Redesigning a minibinder against a Xylariomycetidae thioesterase domain-containing protein

The target was a thioesterase domain-containing protein from Xylariomycetidae, possibly just one domain of it.

Target sequence: MASTPDSTPSDLAHFLRIPWCAKYLNEPLVHVWAPPPSRILKPTGEDTLWSTTLNTRETFSAFIAFYNKPEQPTARVDQVRAFLTADHGLQGYPGVIHGGIVATILDEVTGLLPTLNRDRTAFPRISYMTAYLNTTYRQPVRTPATILVSATITKSEGRKLYIKGTIQDEAGTVLAEADVLFVALKHRL

Starting binder: DDDGKHDVRIDTADLTRYKDGTKTLELEYSRRDKKTGKWKIHTVEFNLAPDIDADTVIDAVLSLN

Folding the sequences together gives this model.
């Protein structure tokens, strides 16, 4: 057999070629972040989970985030969304993503909001840690599949940042959701 | 037989859309010099008219020698 080109398109091109995802990415004022920072291996070993362990064809083969960019450079972004393409290496039961991985998705995407707002200087340049992740499982998250994850700040109060996360399928059905609290650390890391 | 690997890969691709339908595509891509085998990182920003699809531009970059 002649060799097949083993090229993987960029994550951006991957989702632009999926019609129901492209609808979101073609809306005006959107900014796409492809890939998010956790997909980039750091010299310190930070983000090894998302940059390496969960970054394979058999786990999450593609991951982008997007948001509406405010006119003011330092304005807080209150919502970020993400597309992920997930495969069989994430299953608990055959064809169903393990419930712990569902929580890991919700933790990661909700965590993009403090990261983004630090980078935009809307938040101080300090680390945030998850204090709780209250996950509600509504329906199975199937594999293989492409999913939409949304994260919205519901309240910001001192060092506390409250975020609602949801996972939806192509049809718009909410499959899982989480109420998340992030707490800013007292000193820089 | 080392040429079984791709000579260009997209490291990051950031897309911004504006009210008038124009967009910017900021790419960081790596390109392998065929003579030395060394990878070099390039950053480029494309200013795209509304009718130009970002994935078409990415394909053109992936086709560089």
């Amino acid at each position: 057999m002649a060799s097949t080109p083993d090229s993987t398109p960029s994550d951006l091109a991957h989702f632009l070629r999926i019609p129901w995802c492209a609808k979101y990415l073609n809306e005006p004022l959107v900014h796409v972040w492809a890939p998010p920072p956790s997909r980039i291996l750091k010299p310190t070993g930070e983000d090894t989970l998302w940059s390496t362990t969960l970054n394979t064809r058999e786990t999450f083969s593609a991951f982008i985030a997007f948001y509406n960019k405010p006119e003011q450079p330092t304005a807080r972004v209150d919502q970020v969304r993400a597309f992920l393409t997930a495969d069989h290496g994430l299953q608990g039961y055959p064809g169903v993503i393990h419930g712990g991985i569902v929580a890991t998705i919700l933790d990661e995407v909700t965590g993009l909001l403090p990261t983004l707002n630090r980078d935009r200087t809307a938040f101080p340049r300090i680390s945030y840690m998850t204090a709780y992740l209250n996950t509600t499982y509504r329906q199975p998250v199937r594999t293989p599949a492409t999913i939409l994850v949304s994260a919205t700040i519901t309240k910001s109060e001192g060092r506390k940042l409250y975020i609602k996360g949801t996972i939806q399928d192509e049809a718009g059905t909410v499959l899982a959701e989480a109420d998340v609290l992030f707490v800013a650390l007292k000193h820089r890391l | 037989d080392d040429d079984g690997k791709h000579d260009v890969r997209i490291d990051t691709a950031d897309l911004t859309r504006y009210k008038d339908g124009t967009k910017t595509l900021e790419l960081e891509y790596s390109r392998r010099d065929k003579k030395t085998g060394k990878w070099k990182i390039h950053t480029v920003e494309f200013n795209l008219a509304p009718d130009i699809d970002a994935d078409t531009v990415i394909d053109a970059v992936l086709s560089l020698n």

All structures and binding outcomes here were predicted by computation, and none has experimental support.

1. With D14E and R17V, predicted affinity improved greatly over the starting design. Both lay in the binder's first strand. The longer glutamate traded a hydrogen bond to the backbone of target A34 for one to H31, and lay against H31 and W33. Valine gave up arginine's hydrogen bonds to target L25 and N26, but kept the backbone pairing with L29 and V30 and added contact with E27 and P28. Both replacements were kept, their separate contributions unknown.

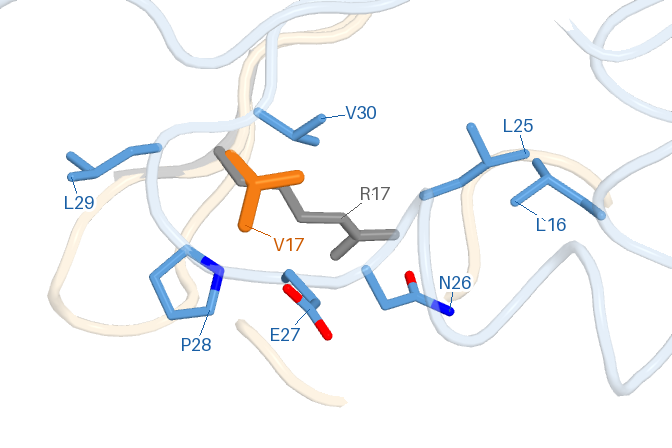
R17V near target L25 to V30, with the old side chain gray, the new one orange and target residues blue. Each close-up shows one of several predicted models, with close polar atoms joined by dashes; a bond that most other predictions lack is treated as absent in the text.

2. E14D, D55N and D59E were predicted to weaken binding sharply against the best design so far. The shorter aspartate only grazed target H31 and W33. In the binder's helix, neutral N55 lost the salt bridge to target R17, while E59 kept its own. The cost could not be assigned to one replacement.

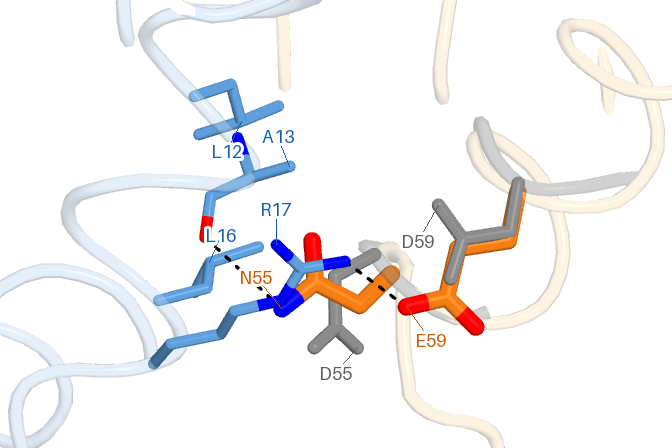
D55N and D59E beside target L12, A13, L16 and R17.

3. For I10K and L15Q, the computed change in binding was a large decrease. In the first strand, I10 had touched target S10, and L15 had lain against target L12 and V32. The variant could not be placed reliably, perhaps because polar side chains suited these hydrophobic positions poorly.

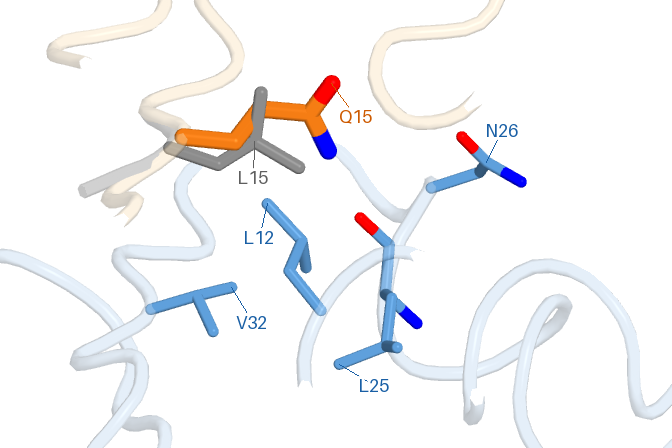
L15Q laid onto the earlier pose, with target L12, L25, N26 and V32.

4. With T12Y and V17I, predicted affinity stayed about level with the best design so far. Tyrosine extended the strand's contact from target P35 to A34 and I40. Isoleucine kept the backbone pairing but lost side-chain contact with target V30, and binder E14 lost its hydrogen bond to target H31. Gains and losses may have cancelled, and neither replacement was kept.

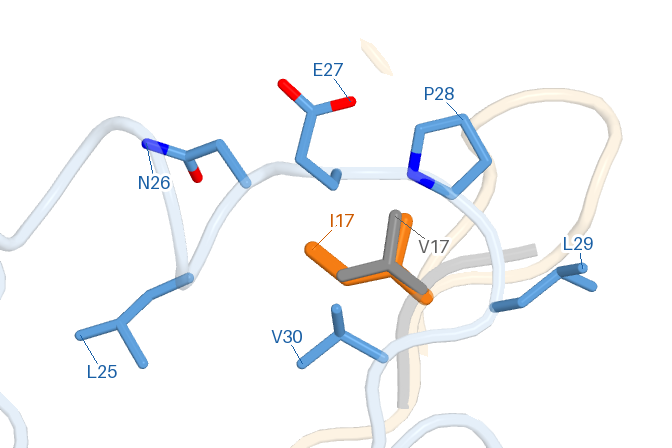
V17I beside target L25 to V30.

5. R9Y was predicted to weaken binding. The arginine, early in the first strand, had no stable partner, whereas tyrosine reached target S10, L12, V32 and A34. The binder also docked differently, so these contacts belonged to another, less favored arrangement.

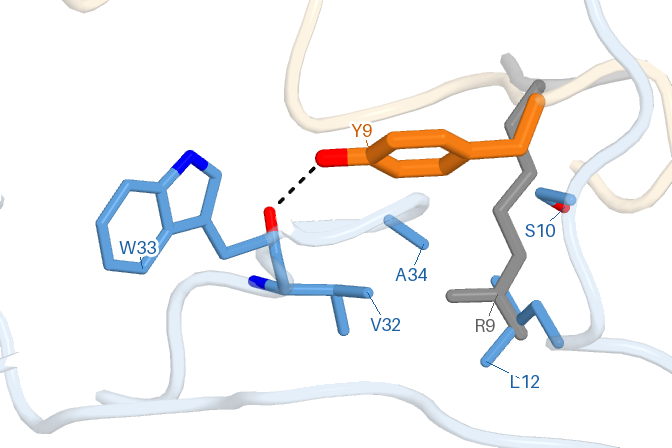
R9Y near target S10, L12 and V32 to A34, with the old binder laid onto the new pose.

6. For H6R, R9Y and D55N, the computed change in binding was an increase. Loop residue 6, previously just brushing target D6, now lay against target P9. Y9 met target S3, S7 and P9, and binder I10 gained a backbone hydrogen bond to P9. Engaging the target's N-terminal loop plausibly outweighed losing the salt bridge from position 55 to target R17. Tyrosine alone had been unfavorable, so context mattered. All three were carried forward.

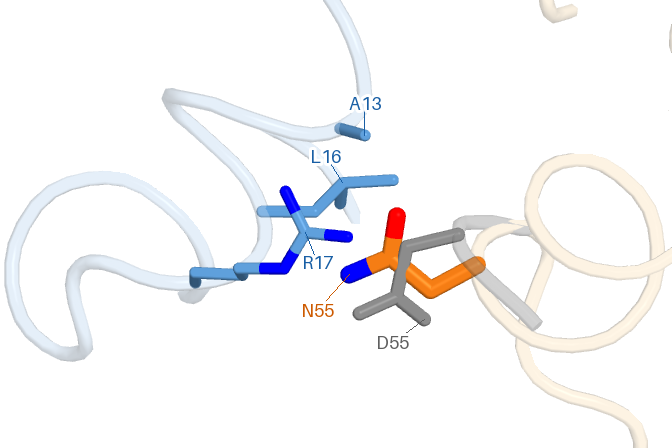
D55N beside target A13, L16 and R17.

7. With Y9F and I10P, predicted affinity fell far below the best design so far. The pose changed, and the ring at position 9 left target S3, S7 and P9 for S10, L12, V32 and A34. Proline has no backbone NH to donate, which may explain why position 10 lost its pairing with target P9 and bonded to S10 instead.

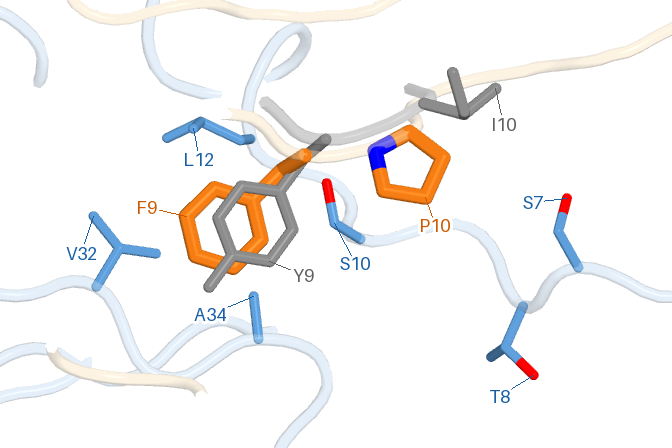
Y9F and I10P near target S10, L12, V32 and A34, with the old binder laid onto the new pose.

8. L62Q was predicted to weaken binding greatly. This helix leucine had rested against target P9, while glutamine only skimmed target S10. Binder R6 and Y9 lost P9 too, suggesting that the leucine held together a hydrophobic cluster around the proline ring.

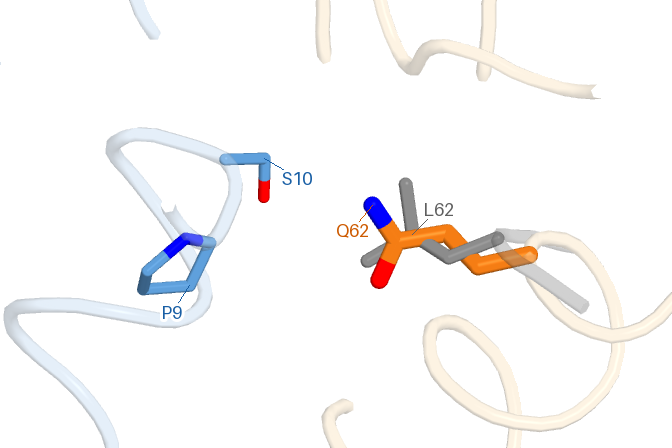
L62Q beside target P9 and S10.

9. For L25N, the computed change in binding was a large decrease. Binder L25, in the second strand, had hardly reached target L12, yet with asparagine the binder docked differently. So marginal a contact does not explain the loss, and the leucine may instead have supported the binder's own fold.

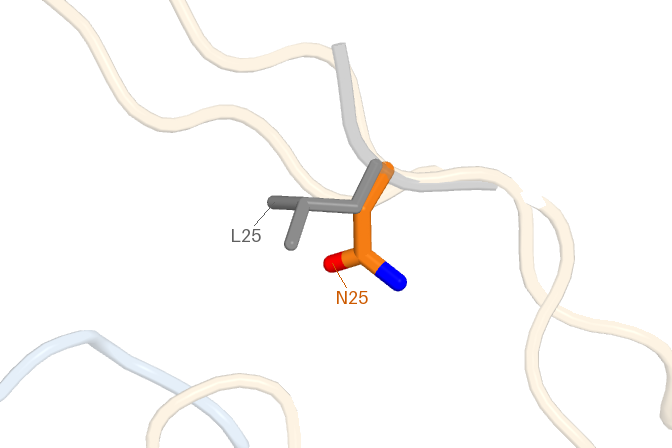
L25N, with the old binder laid onto the new pose and no target residue close enough to draw.

10. With N55L, predicted affinity improved over the best design so far. Leucine kept contact with A13 and L16 on the target's helix and added R17, although binder I58 lost target A13. A hydrophobic side chain probably suited this patch of alanine, leucine and arginine's aliphatic stem better than an amide. The replacement was kept.

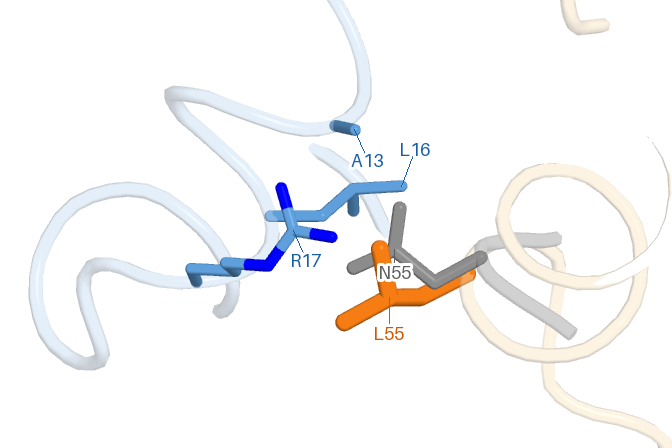
N55L beside target A13, L16 and R17.

11. A54E was predicted to leave binding essentially unchanged. Glutamate reached from the binder's helix to lie against target L16, which alanine had only grazed. It found no charged partner, which may be why the added contact brought no benefit. Alanine stayed.

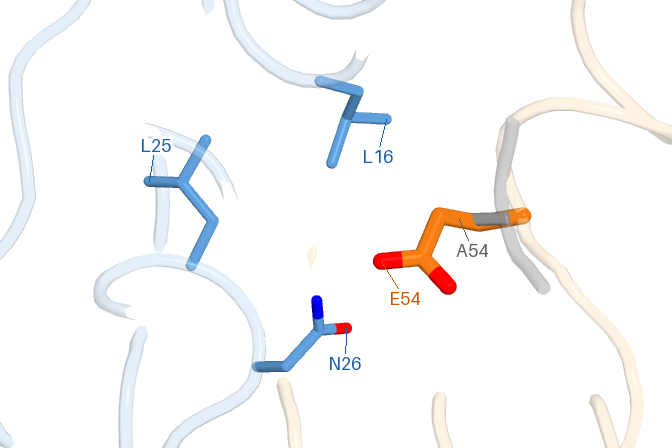
A54E near target L16, L25 and N26.

12. For D11W, E14K and D59E, the computed change in binding was a decrease. Tryptophan exchanged aspartate's contacts with target A2 and S3 for P5, and lysine lost glutamate's hold on target H31 and W33. E59 preserved the salt bridge to target R17. The strand replacements changed more contacts, but neither was isolated.

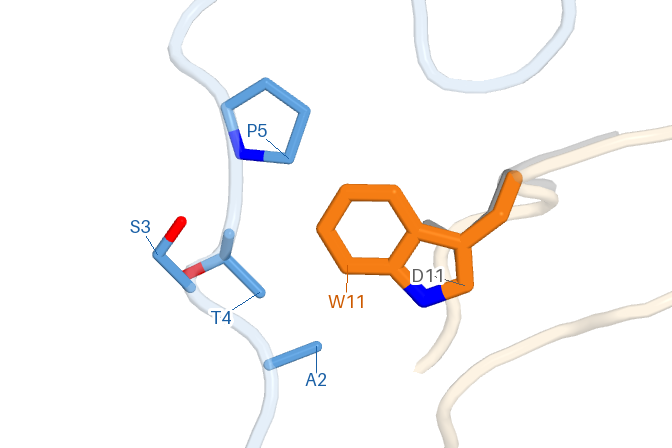
D11W beside target A2 to P5.

13. With Y9F and K19L, predicted affinity remained near that of the best design so far. Phenylalanine lost tyrosine's hydrogen bond to the backbone of target P5 but still covered target P9. In the loop after the first strand, leucine gave up lysine's salt bridge to target E71. Neither polar contact seemed essential, which cast suspicion on the proline in step 7. These replacements were not kept.

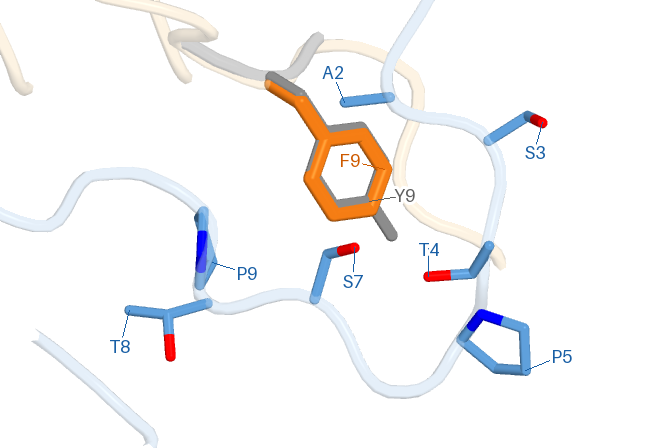
Y9F beside target A2 to P5 and S7 to P9.

14. R6L, E14Q and S30P were predicted to weaken binding severely, and no dependable docking emerged. R6 had contacted target P9, and E14 target H31 and W33. S30 had no regular target partner, but proline there could have disrupted the binder's second strand. Any of the three might have contributed.

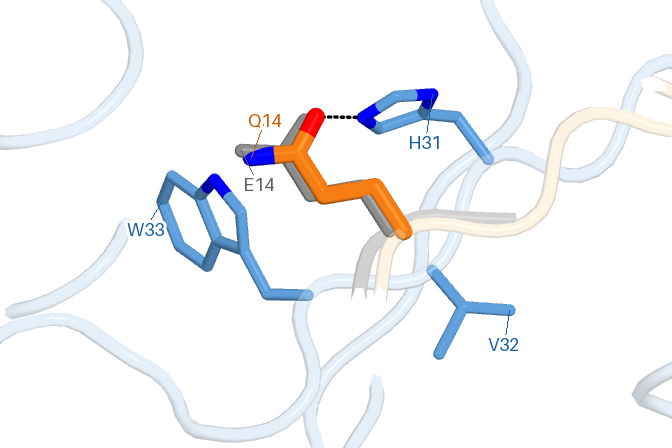
E14Q with target H31, V32 and W33.

15. For E14D and V17R, the computed change in binding was negligible. Aspartate again only grazed target H31 and W33, while arginine recovered its hydrogen bonds to target L25 and N26. This reversed step 1 without surrendering its large gain, perhaps because the contacts added since made these positions less decisive. E14 and V17 stayed.

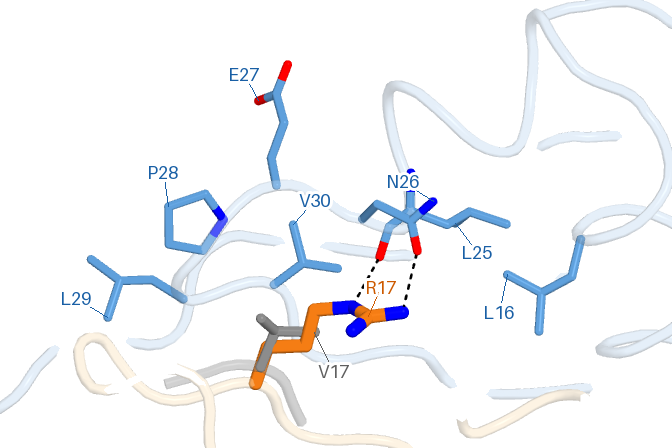
V17R near target L16 and L25 to V30.

16. With L15E, L25F and D59E, predicted affinity dropped far below the best design so far. The pose shifted, and none of the three held a lasting target contact. Position 15 lost both its backbone pairing and its side-chain contact with target V32. A charge at this hydrophobic site was a plausible cause, though phenylalanine may also have disturbed the binder's fold.

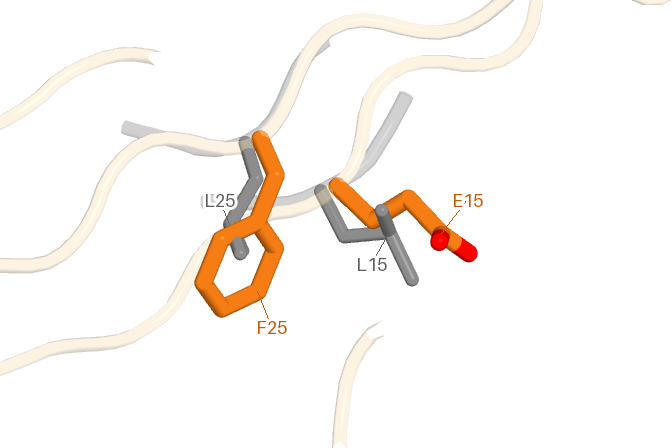
L15E and L25F, with the old binder laid onto the new pose and no target residue close enough to draw.

17. I10M and T16V were predicted to weaken binding. Methionine kept isoleucine's contacts with target P9 and S10. Valine still touched target H31 but lacked threonine's hydroxyl for hydrogen bonding, and binder Y9 and D11 both lost target S3. The missing hydroxyl may have mattered, but it was not tested alone.

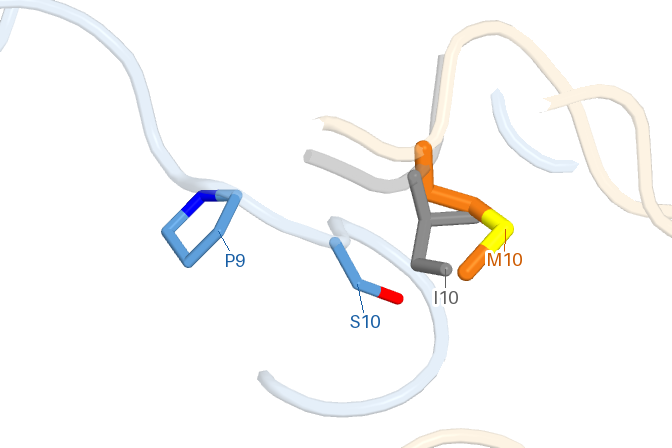
I10M beside target P9 and S10.

The best design overall came from step 10 and carried H6R, R9Y, D14E, R17V and D55L. It had a confidently modelled interface and far better predicted binding than the start.

Final binder: DDDGKRDVYIDTAELTVYKDGTKTLELEYSRRDKKTGKWKIHTVEFNLAPDIDALTVIDAVLSLN

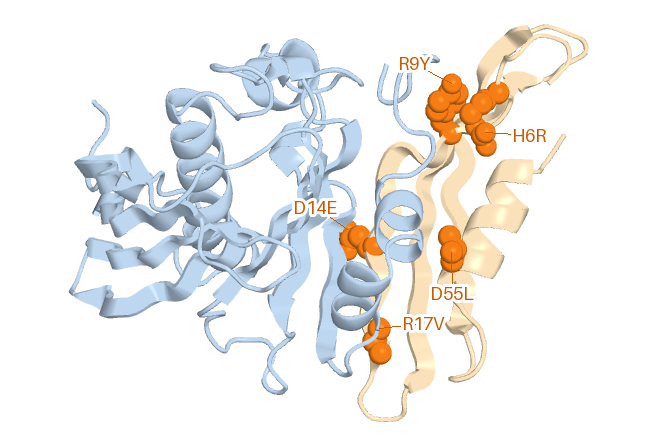
The final complex, with the target pale blue, the binder pale orange and side chains that differ from the start as orange spheres.

For this target, the predictions favor a binder strand whose positions 13, 15 and 17 pair through the backbone with target L29 to A34. Leucine suits position 15 against target V32, and T16 and E14 supply hydrogen bonds to target H31, though D14 with R17 served about as well as E14 with V17 in the improved design. Around target P9, they favor a leucine at binder position 62, supported by R6, an aromatic ring at 9 and the backbone of I10. Against the target's helix, they favor leucine at 55, hydrophobic I58 beside target L12, and an acid at 59 for target R17.

The predictions argue against polar replacements for binder L62 and L25 and, less certainly, against polar residues at 10 and 15 or prolines in the strands. Extra contact at 12 or 54 brought no predicted gain, and every variant that settled into a different pose fared worse.